The target is a bacterial acylphosphatase.

Target sequence: MATHLHITGIVQGVGYRASFDAEARRLNLSGWVRNRRDGSVEALVDGPAEAIENIIAWSRRGPSLARVTDVHVSVVDSPPPHPGRFEVLPTA

Starting nanobody, numbered sequentially along the chain: EVQLLESGGGEVQPGGSLRLSCAASGFYVSLFDMSWYRQAPGKQREWVSTIDWKGKITYAESVKGRFTISRDNAKNTLYLQMSSLRAEDTAVYYCAKTLGLRLPSGLVTEYIYWGQGTLVTVKP

Backbone model:
């Protein structure tokens, strides 16, 4: 099981993906983050409940240039493909 | 460390008013969904009101028009202004930090961190 985030707003071209990656690594989360072609950012994270809460709260703020309008959070059945790793994936 | 400290409860006559406060530490109230719940003697804890992280406010039907939720982000504090109080409003009122998650089944589950509660008694 893992936590999926769909993040909308002014969130591309503002350092959001790179900052998310840095925060996820700081929290020792597994998973990935990527831009979507529709302008959103998508992430999958797995880890202790406290770390998951922290990355969700961080994602609602983002880096200073971002303007986050929504973060849709859901649980998915599949864990990240590489436990213990956090990756930036290509834009999809 | 996350802490929620409720205050402002007490005894009041029917039709009276009280303002409840919930001082939060260990997190920013502006980044979470913040709620009030209440538990009357012998009953299950029930939802009263929520202000979500985007500032959207919702109320239980039983309190709509009488209660007002608000937050002060600078003081990191959640409030519940209660007016037109009735005997059925007697309960322990709890502040809560909440996080809703959508399961693969489509159901929404919530992780809730509770405060210690503050007692509101509306005299018969």
């Amino acid at each position: 099981m893992a936590t999926h985030l769909h993040i909308t707003g002014i969130v591309q071209g503002v350092g959001y993906r790179a900052s998310f990656d840095a925060e996820a690594r700081r929290l020792n989360l597994s998973g990935w983050v990527r831009n979507r072609r529709d302008g959103s950012v998508e992430a999958l994270v797995d880890g202790p409940a406290e770390a998951i809460e922290n990355i969700i709260a961080w994602s609602r703020r983002g880096p200073s240039l971002a303007r986050v309008t929504d973060v849709h959070v859901s649980v998915v059945d599949s864990p990240p493909p590489h436990p213990g790793r956090f990756e930036v994936l290509p834009t999809a | 460390e996350v802490q929620l400290l409720e205050s402002g409860g007490g005894e009041v006559q029917p039709g009276g008013s009280l303002r409840l406060s919930c001082a939060a530490s260990g997190f920013y109230v502006s980044l979470f969904d913040m709620s009030w719940y209440r538990q009357a003697p012998g009953k299950q804890r029930e939802w009263v009101s929520t202000i979500d992280w985007k500032g959207k406010i919702t109320y239980a039907e039983s309190v709509k028009g009488r209660f007002t939720i608000s937050r002060d982000n600078a003081k990191n504090t959640l409030y519940l202004q209660m007016s037109s109080l009735r005997a059925e409003d007697t309960a322990v009122y709890y502040c809560a930090k909440t996080l809703g998650l959508r399961l693969p089944s489509g159901l929404v589950t919530e992780y809730i961190y509770w405060g210690q509660g503050t007692l509101v008694t509306v005299k018969p």

Every structure here is generated by a model, and every effect on binding is predicted from those structures rather than measured.

What happens when the binder's CDR2 loop takes the mutation Trp53Gln? Predicted affinity falls relative to the starting design. Trp53 lies against the target's Arg60, on a helix, and Asp70 and Val71, on a strand. With glutamine there, the model cannot place the binder reliably, so there are no new contacts to inspect. A smaller, polar side chain probably cannot cover the surface that the broad ring spans. Tryptophan stays.

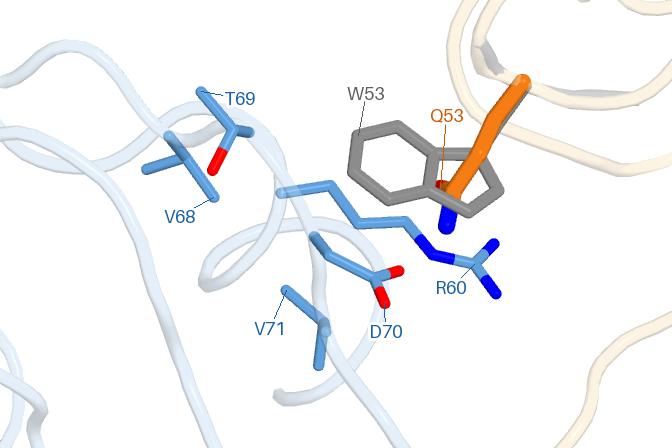
Trp53Gln laid onto the earlier pose, with the old side chain in gray, the new one in orange and the target's Arg60, Asp70, Val71 and neighbors in blue. In every panel, a dashed line is a polar contact in that particular model; the description keeps to bonds found in a majority of the models.

How does Pro104Ser, in CDR3, fare? It lowers predicted affinity. The binder's proline rests on the target's Val75 and Asp77, where a strand gives way to a loop, while the serine variant has no dependable bound arrangement. Proline offers both a nonpolar ring and a constrained backbone, and losing either could account for the drop.

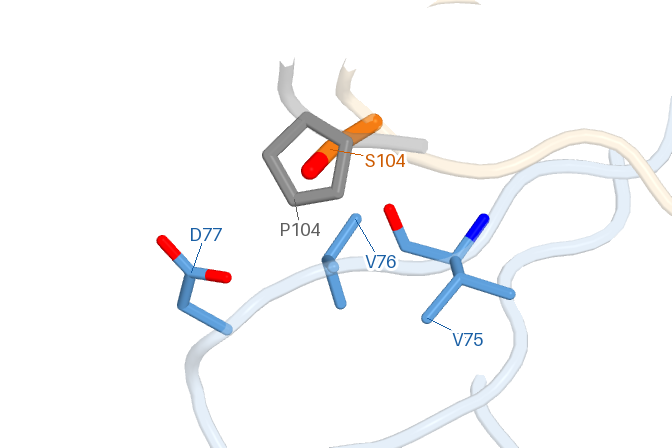
Pro104Ser beside the target's Val75, Val76 and Asp77.

What about Lys54Asn in CDR2 together with Leu99Phe in CDR3? Predicted affinity goes down, leaving the starting sequence as the best design so far. The binder's Lys54 forms a salt bridge with the target's Asp70, and its Leu99 sits against Glu53 and Ile56 on the target helix. How the double mutant docks is uncertain. Asparagine gives up the charge and phenylalanine needs more room, so either or both may be responsible.

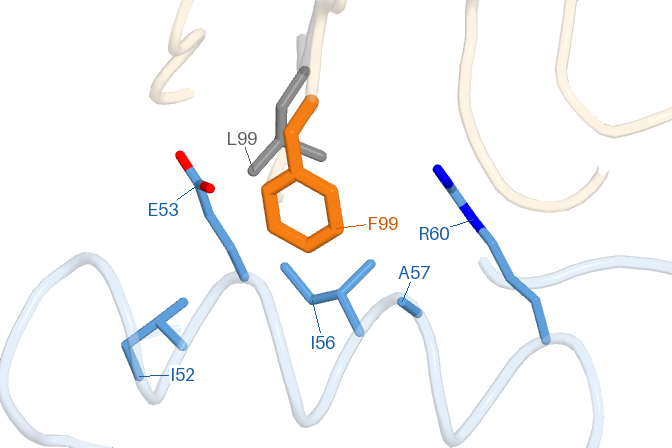
Leu99Phe overlaid on the earlier pose, near the target's Glu53, Ile56 and Ala57.

What does Leu101Val do in CDR3? Predicted affinity rises, and the mutation is carried forward. Leucine touches the target's Val73 and Val75, and valine adds Ser74 between them. Next door, the binder's Arg102 gains a backbone-to-backbone hydrogen bond with the target's Val73, although in CDR1 Tyr28 loses its packing against the target's Arg61. Valine is short, branched near the backbone and comfortable in extended chains, so it may help CDR3 line up along the target strand.

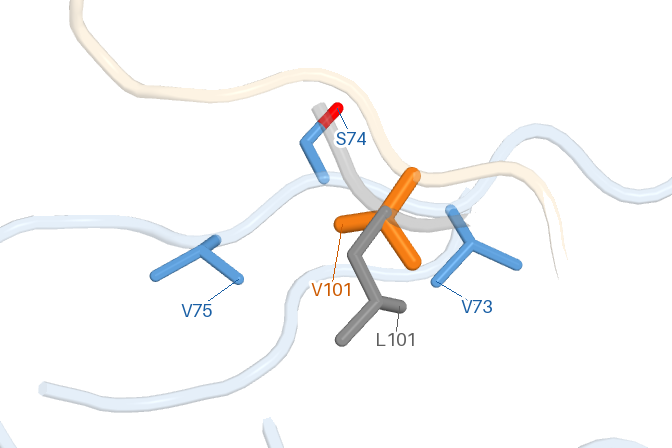
Leu101Val with the target's Val73, Ser74 and Val75.

Does Gly100Thr, one position earlier, make a difference? It raises predicted affinity and joins the best design so far. The contacts do not explain why, since glycine and threonine alike only graze the target's Val73. One possibility is that replacing a flexible glycine steadies the loop in a useful shape.

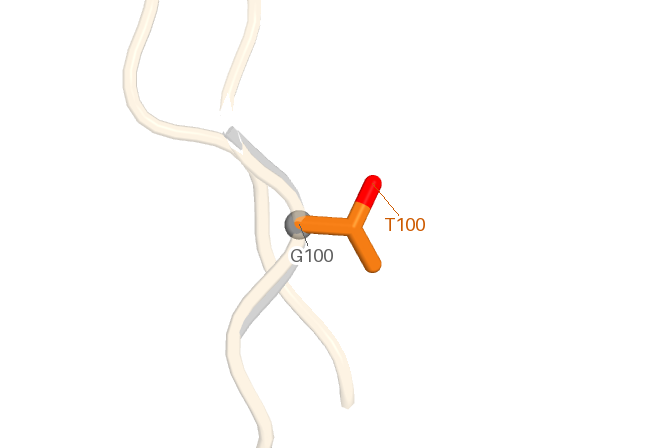
Gly100Thr in the binder, with no target residue near enough to be drawn.

What is the effect of Trp53Asp? Predicted affinity falls sharply. The binder gives up the ring that covers the target's Arg60, Asp70 and Val71, and no trustworthy pose emerges. Aspartate could in principle pair with Arg60, but it would also bring a negative charge toward Asp70. As with glutamine, the loss of a broad packing surface is the simplest reading.

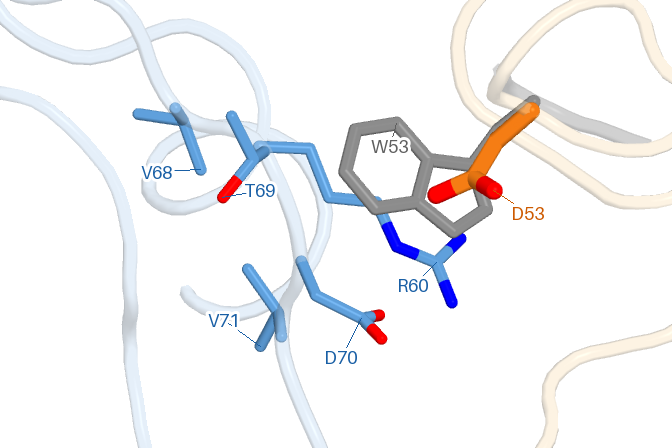
Trp53Asp superimposed on the earlier pose, with the target's Arg60 and Val68 through Val71.

How does the binder respond to Val101Ser? With a large drop in predicted affinity, so valine is kept. Val101 lies along the target's Val73, Ser74 and Val75, whereas the serine variant cannot be positioned with confidence. Being smaller than leucine is evidently not enough. Serine lacks both valine's nonpolar surface and its strong preference for an extended backbone, and either may matter here.

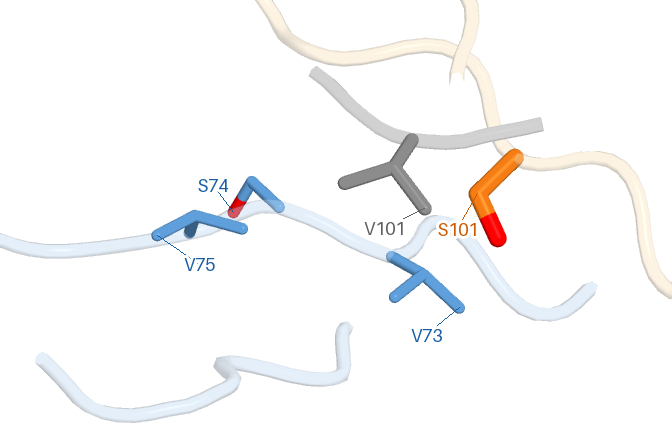
Val101Ser next to the target's Val73, Ser74 and Val75.

What comes of pairing Tyr28Asp in CDR1 with Leu99Pro in CDR3? Predicted affinity falls steeply. In the best design so far, Tyr28 only brushes the target's Arg61, while Leu99 packs against the target's Ile56. The variant's placement is unresolved. Proline removes a backbone NH and restricts the chain just ahead of the stretch that pairs with the target strand, which makes it a plausible cause, but this round cannot separate the mutations.

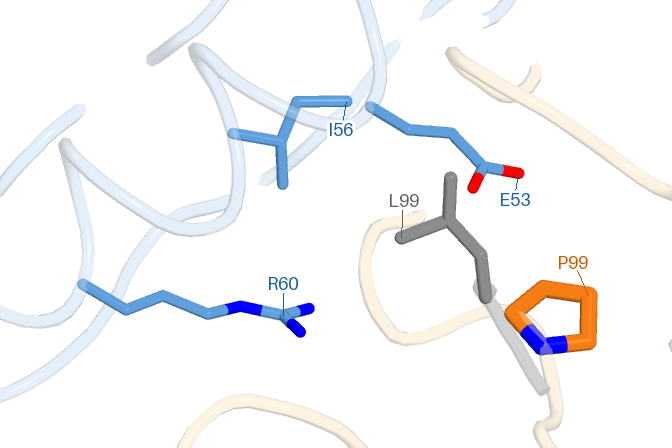
Leu99Pro set onto the earlier pose, near the target's Glu53, Ile56 and Arg60.

What if two of the binder's leucines become aromatic, through Leu31Phe and Leu99Trp? The result is a much lower predicted affinity. Both leucines face the target helix. Leu31, in CDR1, touches Ala57 and Arg61 there and hydrogen bonds to Arg60 through its backbone, while Leu99 touches Ile56. The model finds no convincing fit for the variant. Crowding against the helix is a reasonable guess, though it could arise at either site.

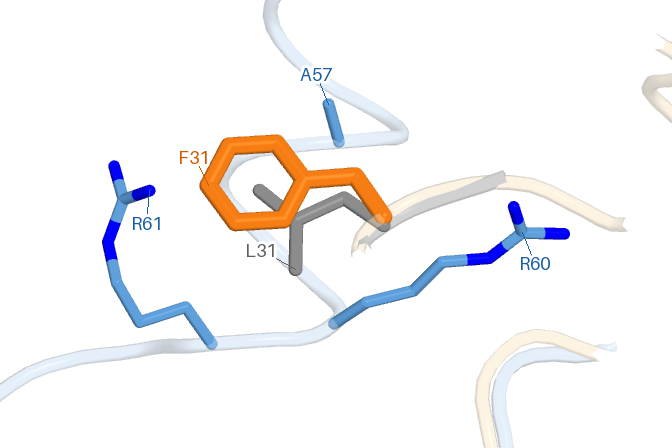
Leu31Phe placed on the earlier pose, beside the target's Ala57, Arg60 and Arg61.

And Leu31Val on its own? Predicted affinity falls. Valine keeps the contact with the target's Ala57 and the backbone hydrogen bond to Arg60, but no longer packs against Arg61, probably because it is too short. The same substitution helps at binder position 101, a reminder that the value of a side chain depends on what it faces.

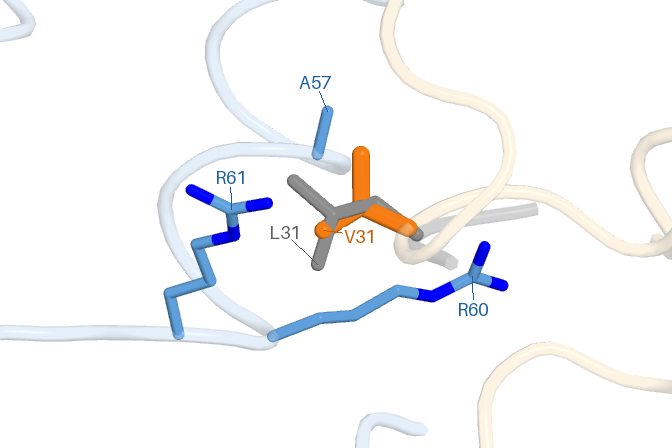
Leu31Val with the target's Ala57, Arg60 and Arg61.

Where does Arg102His, in CDR3, lead? To a rise in predicted affinity and a new best design so far. Arginine already pairs its backbone with the target's Val73 and Val75 and leans on Ser74. Histidine preserves all of that, packs against and hydrogen bonds with the target's His72, and adds a hydrogen bond to the backbone of Val73. The binder's Pro104 loses contact with the target's Asp77, but the fit of a compact polar side chain against the strand appears to outweigh that.

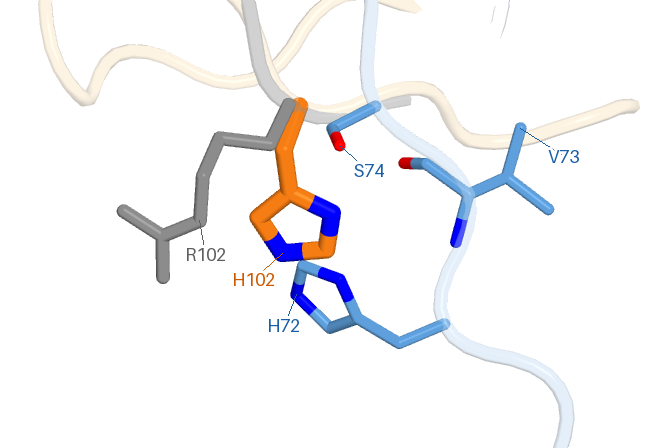
Arg102His alongside the target's His72, Val73 and Ser74.

How do Leu31Tyr and Val101Leu behave together? Predicted affinity drops a long way, and neither is kept. Tyrosine retains leucine's contacts with the target's Ala57, Arg60 and Arg61. Leucine at binder position 101 touches the target's Val73 and Val75 but misses Ser74. Undoing the earlier favorable mutation probably contributes, although these modest contact changes do not explain the size of the fall, and tyrosine may carry a cost too.

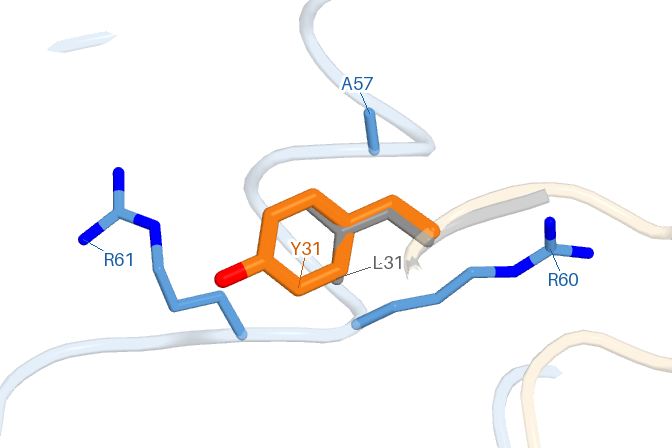
Leu31Tyr near the target's Ala57, Arg60 and Arg61.

What do the neighboring charges of Ser30Lys and Leu31Asp do to CDR1? They bring predicted affinity down. Asp31 keeps leucine's contacts on the target helix and adds a salt bridge with Arg61. However, where the binder's Ser30 hardly meets that arginine, Lys30 puts a positive charge close to it. Repulsion may offset the new pairing, or aspartate may pay too much for shedding water in a spot that suits leucine.

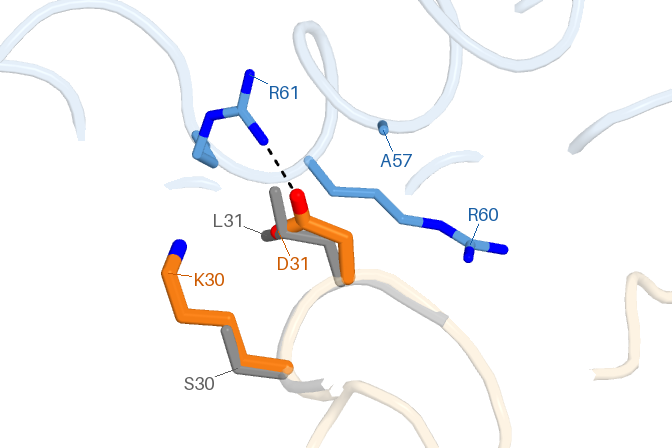
Ser30Lys and Leu31Asp facing the target's Ala57, Arg60 and Arg61.

How much does Leu31Ile, a swap between isomers, change things? Predicted affinity falls heavily. Like valine, isoleucine holds on to the target's Ala57 and the backbone hydrogen bond to Arg60 but loses Arg61. Farther away, the binder's His102 loses its added hydrogen bond to the backbone of the target's Val73. Isoleucine and valine both branch right beside the backbone, which suggests that shape matters at position 31 as well as length.

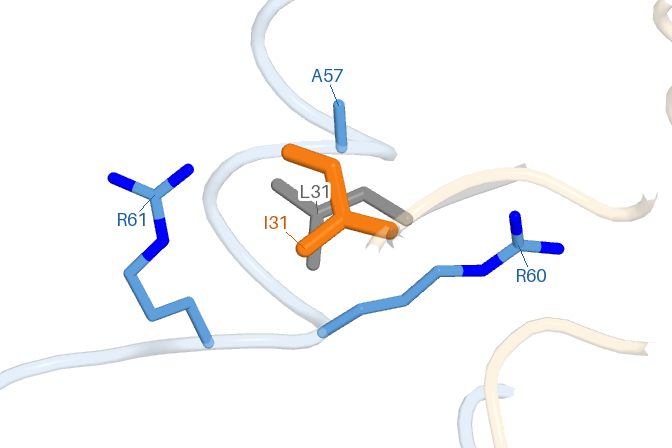
Leu31Ile beside the target's Ala57, Arg60 and Arg61.

What follows from combining Tyr28Asp with His102Thr? Predicted affinity rises, and both mutations are carried forward. Asp28 turns a glancing contact with the target's Arg61 into a salt bridge. Thr102 gives up packing against the target's His72 and the extra bond to Val73, yet keeps a hydrogen bond to His72, the contact with Ser74 and the backbone pairing with Val73 and Val75. Nearby, the binder's Pro104 gains the target's Val76 and Asp77, while its Val101 slips off the target's Val73.

The salt bridge is an appealing explanation, but neither mutation is tested alone. The result does suggest that proline was the main problem when Tyr28Asp came with Leu99Pro.

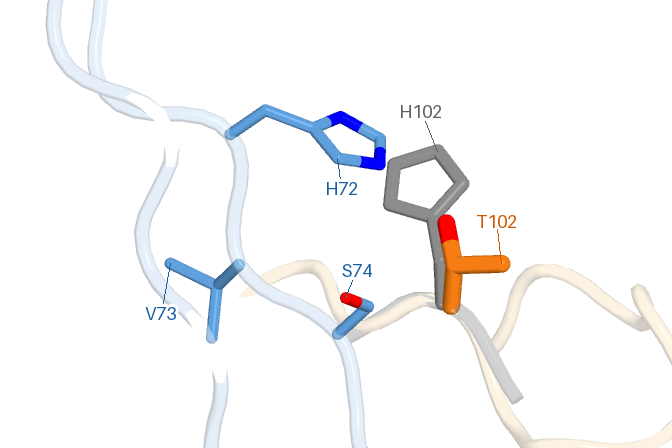
His102Thr with the target's His72, Val73 and Ser74.

How does Trp53Glu play out in this updated binder? Predicted affinity falls by a wide margin. Tryptophan here rests on the target's Arg60 and Asp70, and the glutamate variant yields no reliable complex. Glutamate reaches farther than aspartate but is no substitute for the ring either. Both acids bring large falls where glutamine brings a more moderate one, hinting that negative charge near Asp70 adds to the cost, though the backgrounds differ.

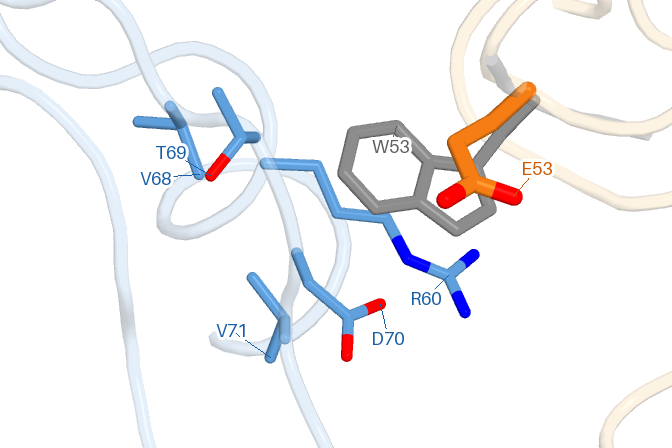
Trp53Glu mapped onto the earlier pose, near the target's Arg60, Thr69, Asp70 and Val71.

What happens with Phe32Trp in CDR1 plus Thr58Asn in CDR2? Predicted affinity climbs, and the pair enters the best design so far. Phenylalanine touches the target's Ala57, and the larger tryptophan extends to Glu53, a helical turn away. The binder's Trp53 also picks up the target's Thr69. Binder position 58 makes no lasting contact with the target before or after, so wider coverage of the helix is the likelier cause, although an indirect effect of Asn58 cannot be excluded.

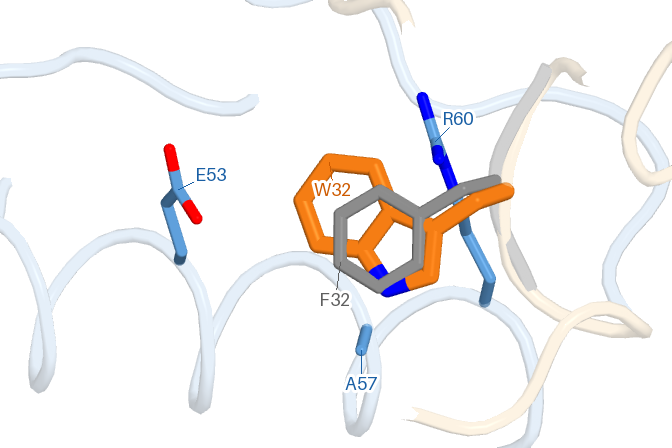
Phe32Trp next to the target's Glu53, Ala57 and Arg60.

What is the verdict on Leu31Phe with Leu99Phe? A large fall in predicted affinity. Phe31 keeps leucine's contacts and adds packing against the target's Arg60, while Phe99 leaves the target's Ile56 for Glu53. The surroundings shift too: the binder's Trp32 reaches Ile56, and its Tyr113 touches and hydrogen bonds with Glu53. Meanwhile, the binder's Asp28 loses its salt bridge to Arg61, and its Trp53 loses the target's Thr69. The rings seem to force a rearrangement whose new contacts do not repay the lost ones.

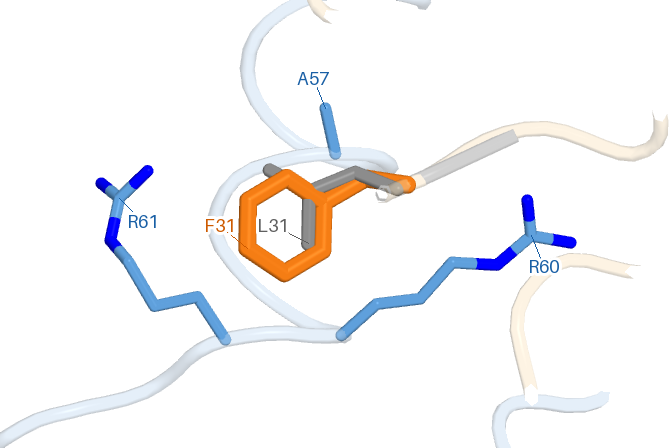
Leu31Phe among the target's Ala57, Arg60 and Arg61.

What does Leu31Trp do by itself? Predicted affinity stays about level, so leucine remains. Tryptophan maintains the contacts with the target's Ala57 and Arg61 and the backbone hydrogen bond to Arg60, and it also packs against Arg60. The salt bridge from the binder's Asp28 to Arg61 disappears, and gain and loss may roughly cancel. Position 31 can therefore hold a large ring, which casts suspicion on position 99 in the rounds where both became aromatic.

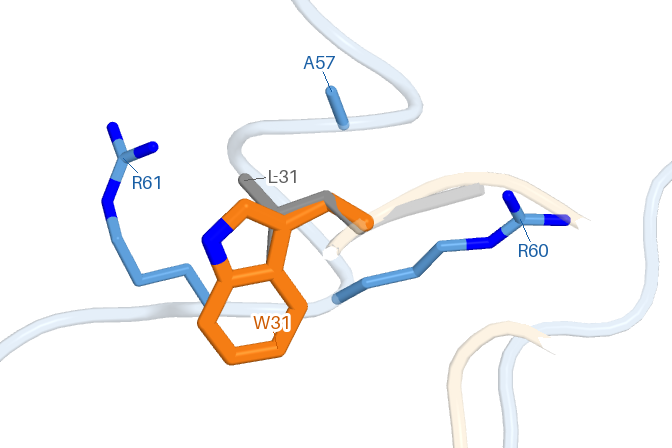
Leu31Trp with the target's Ala57, Arg60 and Arg61.

The best design overall is the one reached with Phe32Trp and Thr58Asn, and its predicted affinity is far above that of the start. It differs from the starting sequence by Tyr28Asp, Phe32Trp, Thr58Asn, Gly100Thr, Leu101Val and Arg102Thr, and its interface is modelled with confidence.

Final sequence: EVQLLESGGGEVQPGGSLRLSCAASGFDVSLWDMSWYRQAPGKQREWVSTIDWKGKINYAESVKGRFTISRDNAKNTLYLQMSSLRAEDTAVYYCAKTLTVTLPSGLVTEYIYWGQGTLVTVKP

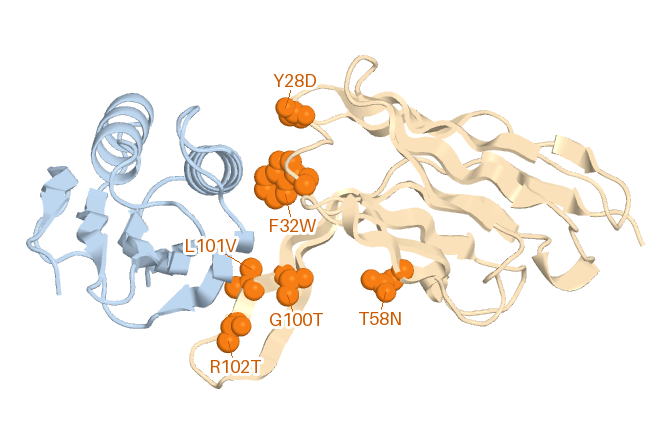
The whole final complex, with the target in pale blue, the binder in pale orange and the side chains that differ from the start as orange spheres.

So what does this target want from a binder? Along the target strand from His72 to Val76, the predictions favor a CDR3 that pairs backbone to backbone with Val73 and Val75. Binder position 101 does better with valine than with leucine or serine. Position 102 suits a compact polar residue, such as histidine or threonine, that can hydrogen bond with the target's His72. Proline at 104 covers the end of the strand, and threonine is preferred to glycine at 100 despite making little contact.

On the target helix, the predictions favor nonpolar packing flanked by complementary charges. The binder's Leu31 meets Ala57 and Arg61, its Trp32 spans Glu53 and Ala57, and its Leu99 meets Ile56, while its Asp28 and Lys97 form salt bridges with Arg61 and Glu53 respectively. Asp28 and Trp32 each arrive with another mutation, so their individual value is inferred. Between helix and strand, the binder's Trp53 supplies a broad aromatic surface, with its neighbor Lys54 pairing with the target's Asp70.

The predictions argue against polar or acidic replacements for the binder's Trp53, serine at 101 or 104, and valine or isoleucine at 31. With less certainty, because the evidence comes from paired mutations, they also disfavor proline or aromatic rings at 99, tyrosine at 31, the loss of the charge at 54, and a positive charge beside the target's Arg61.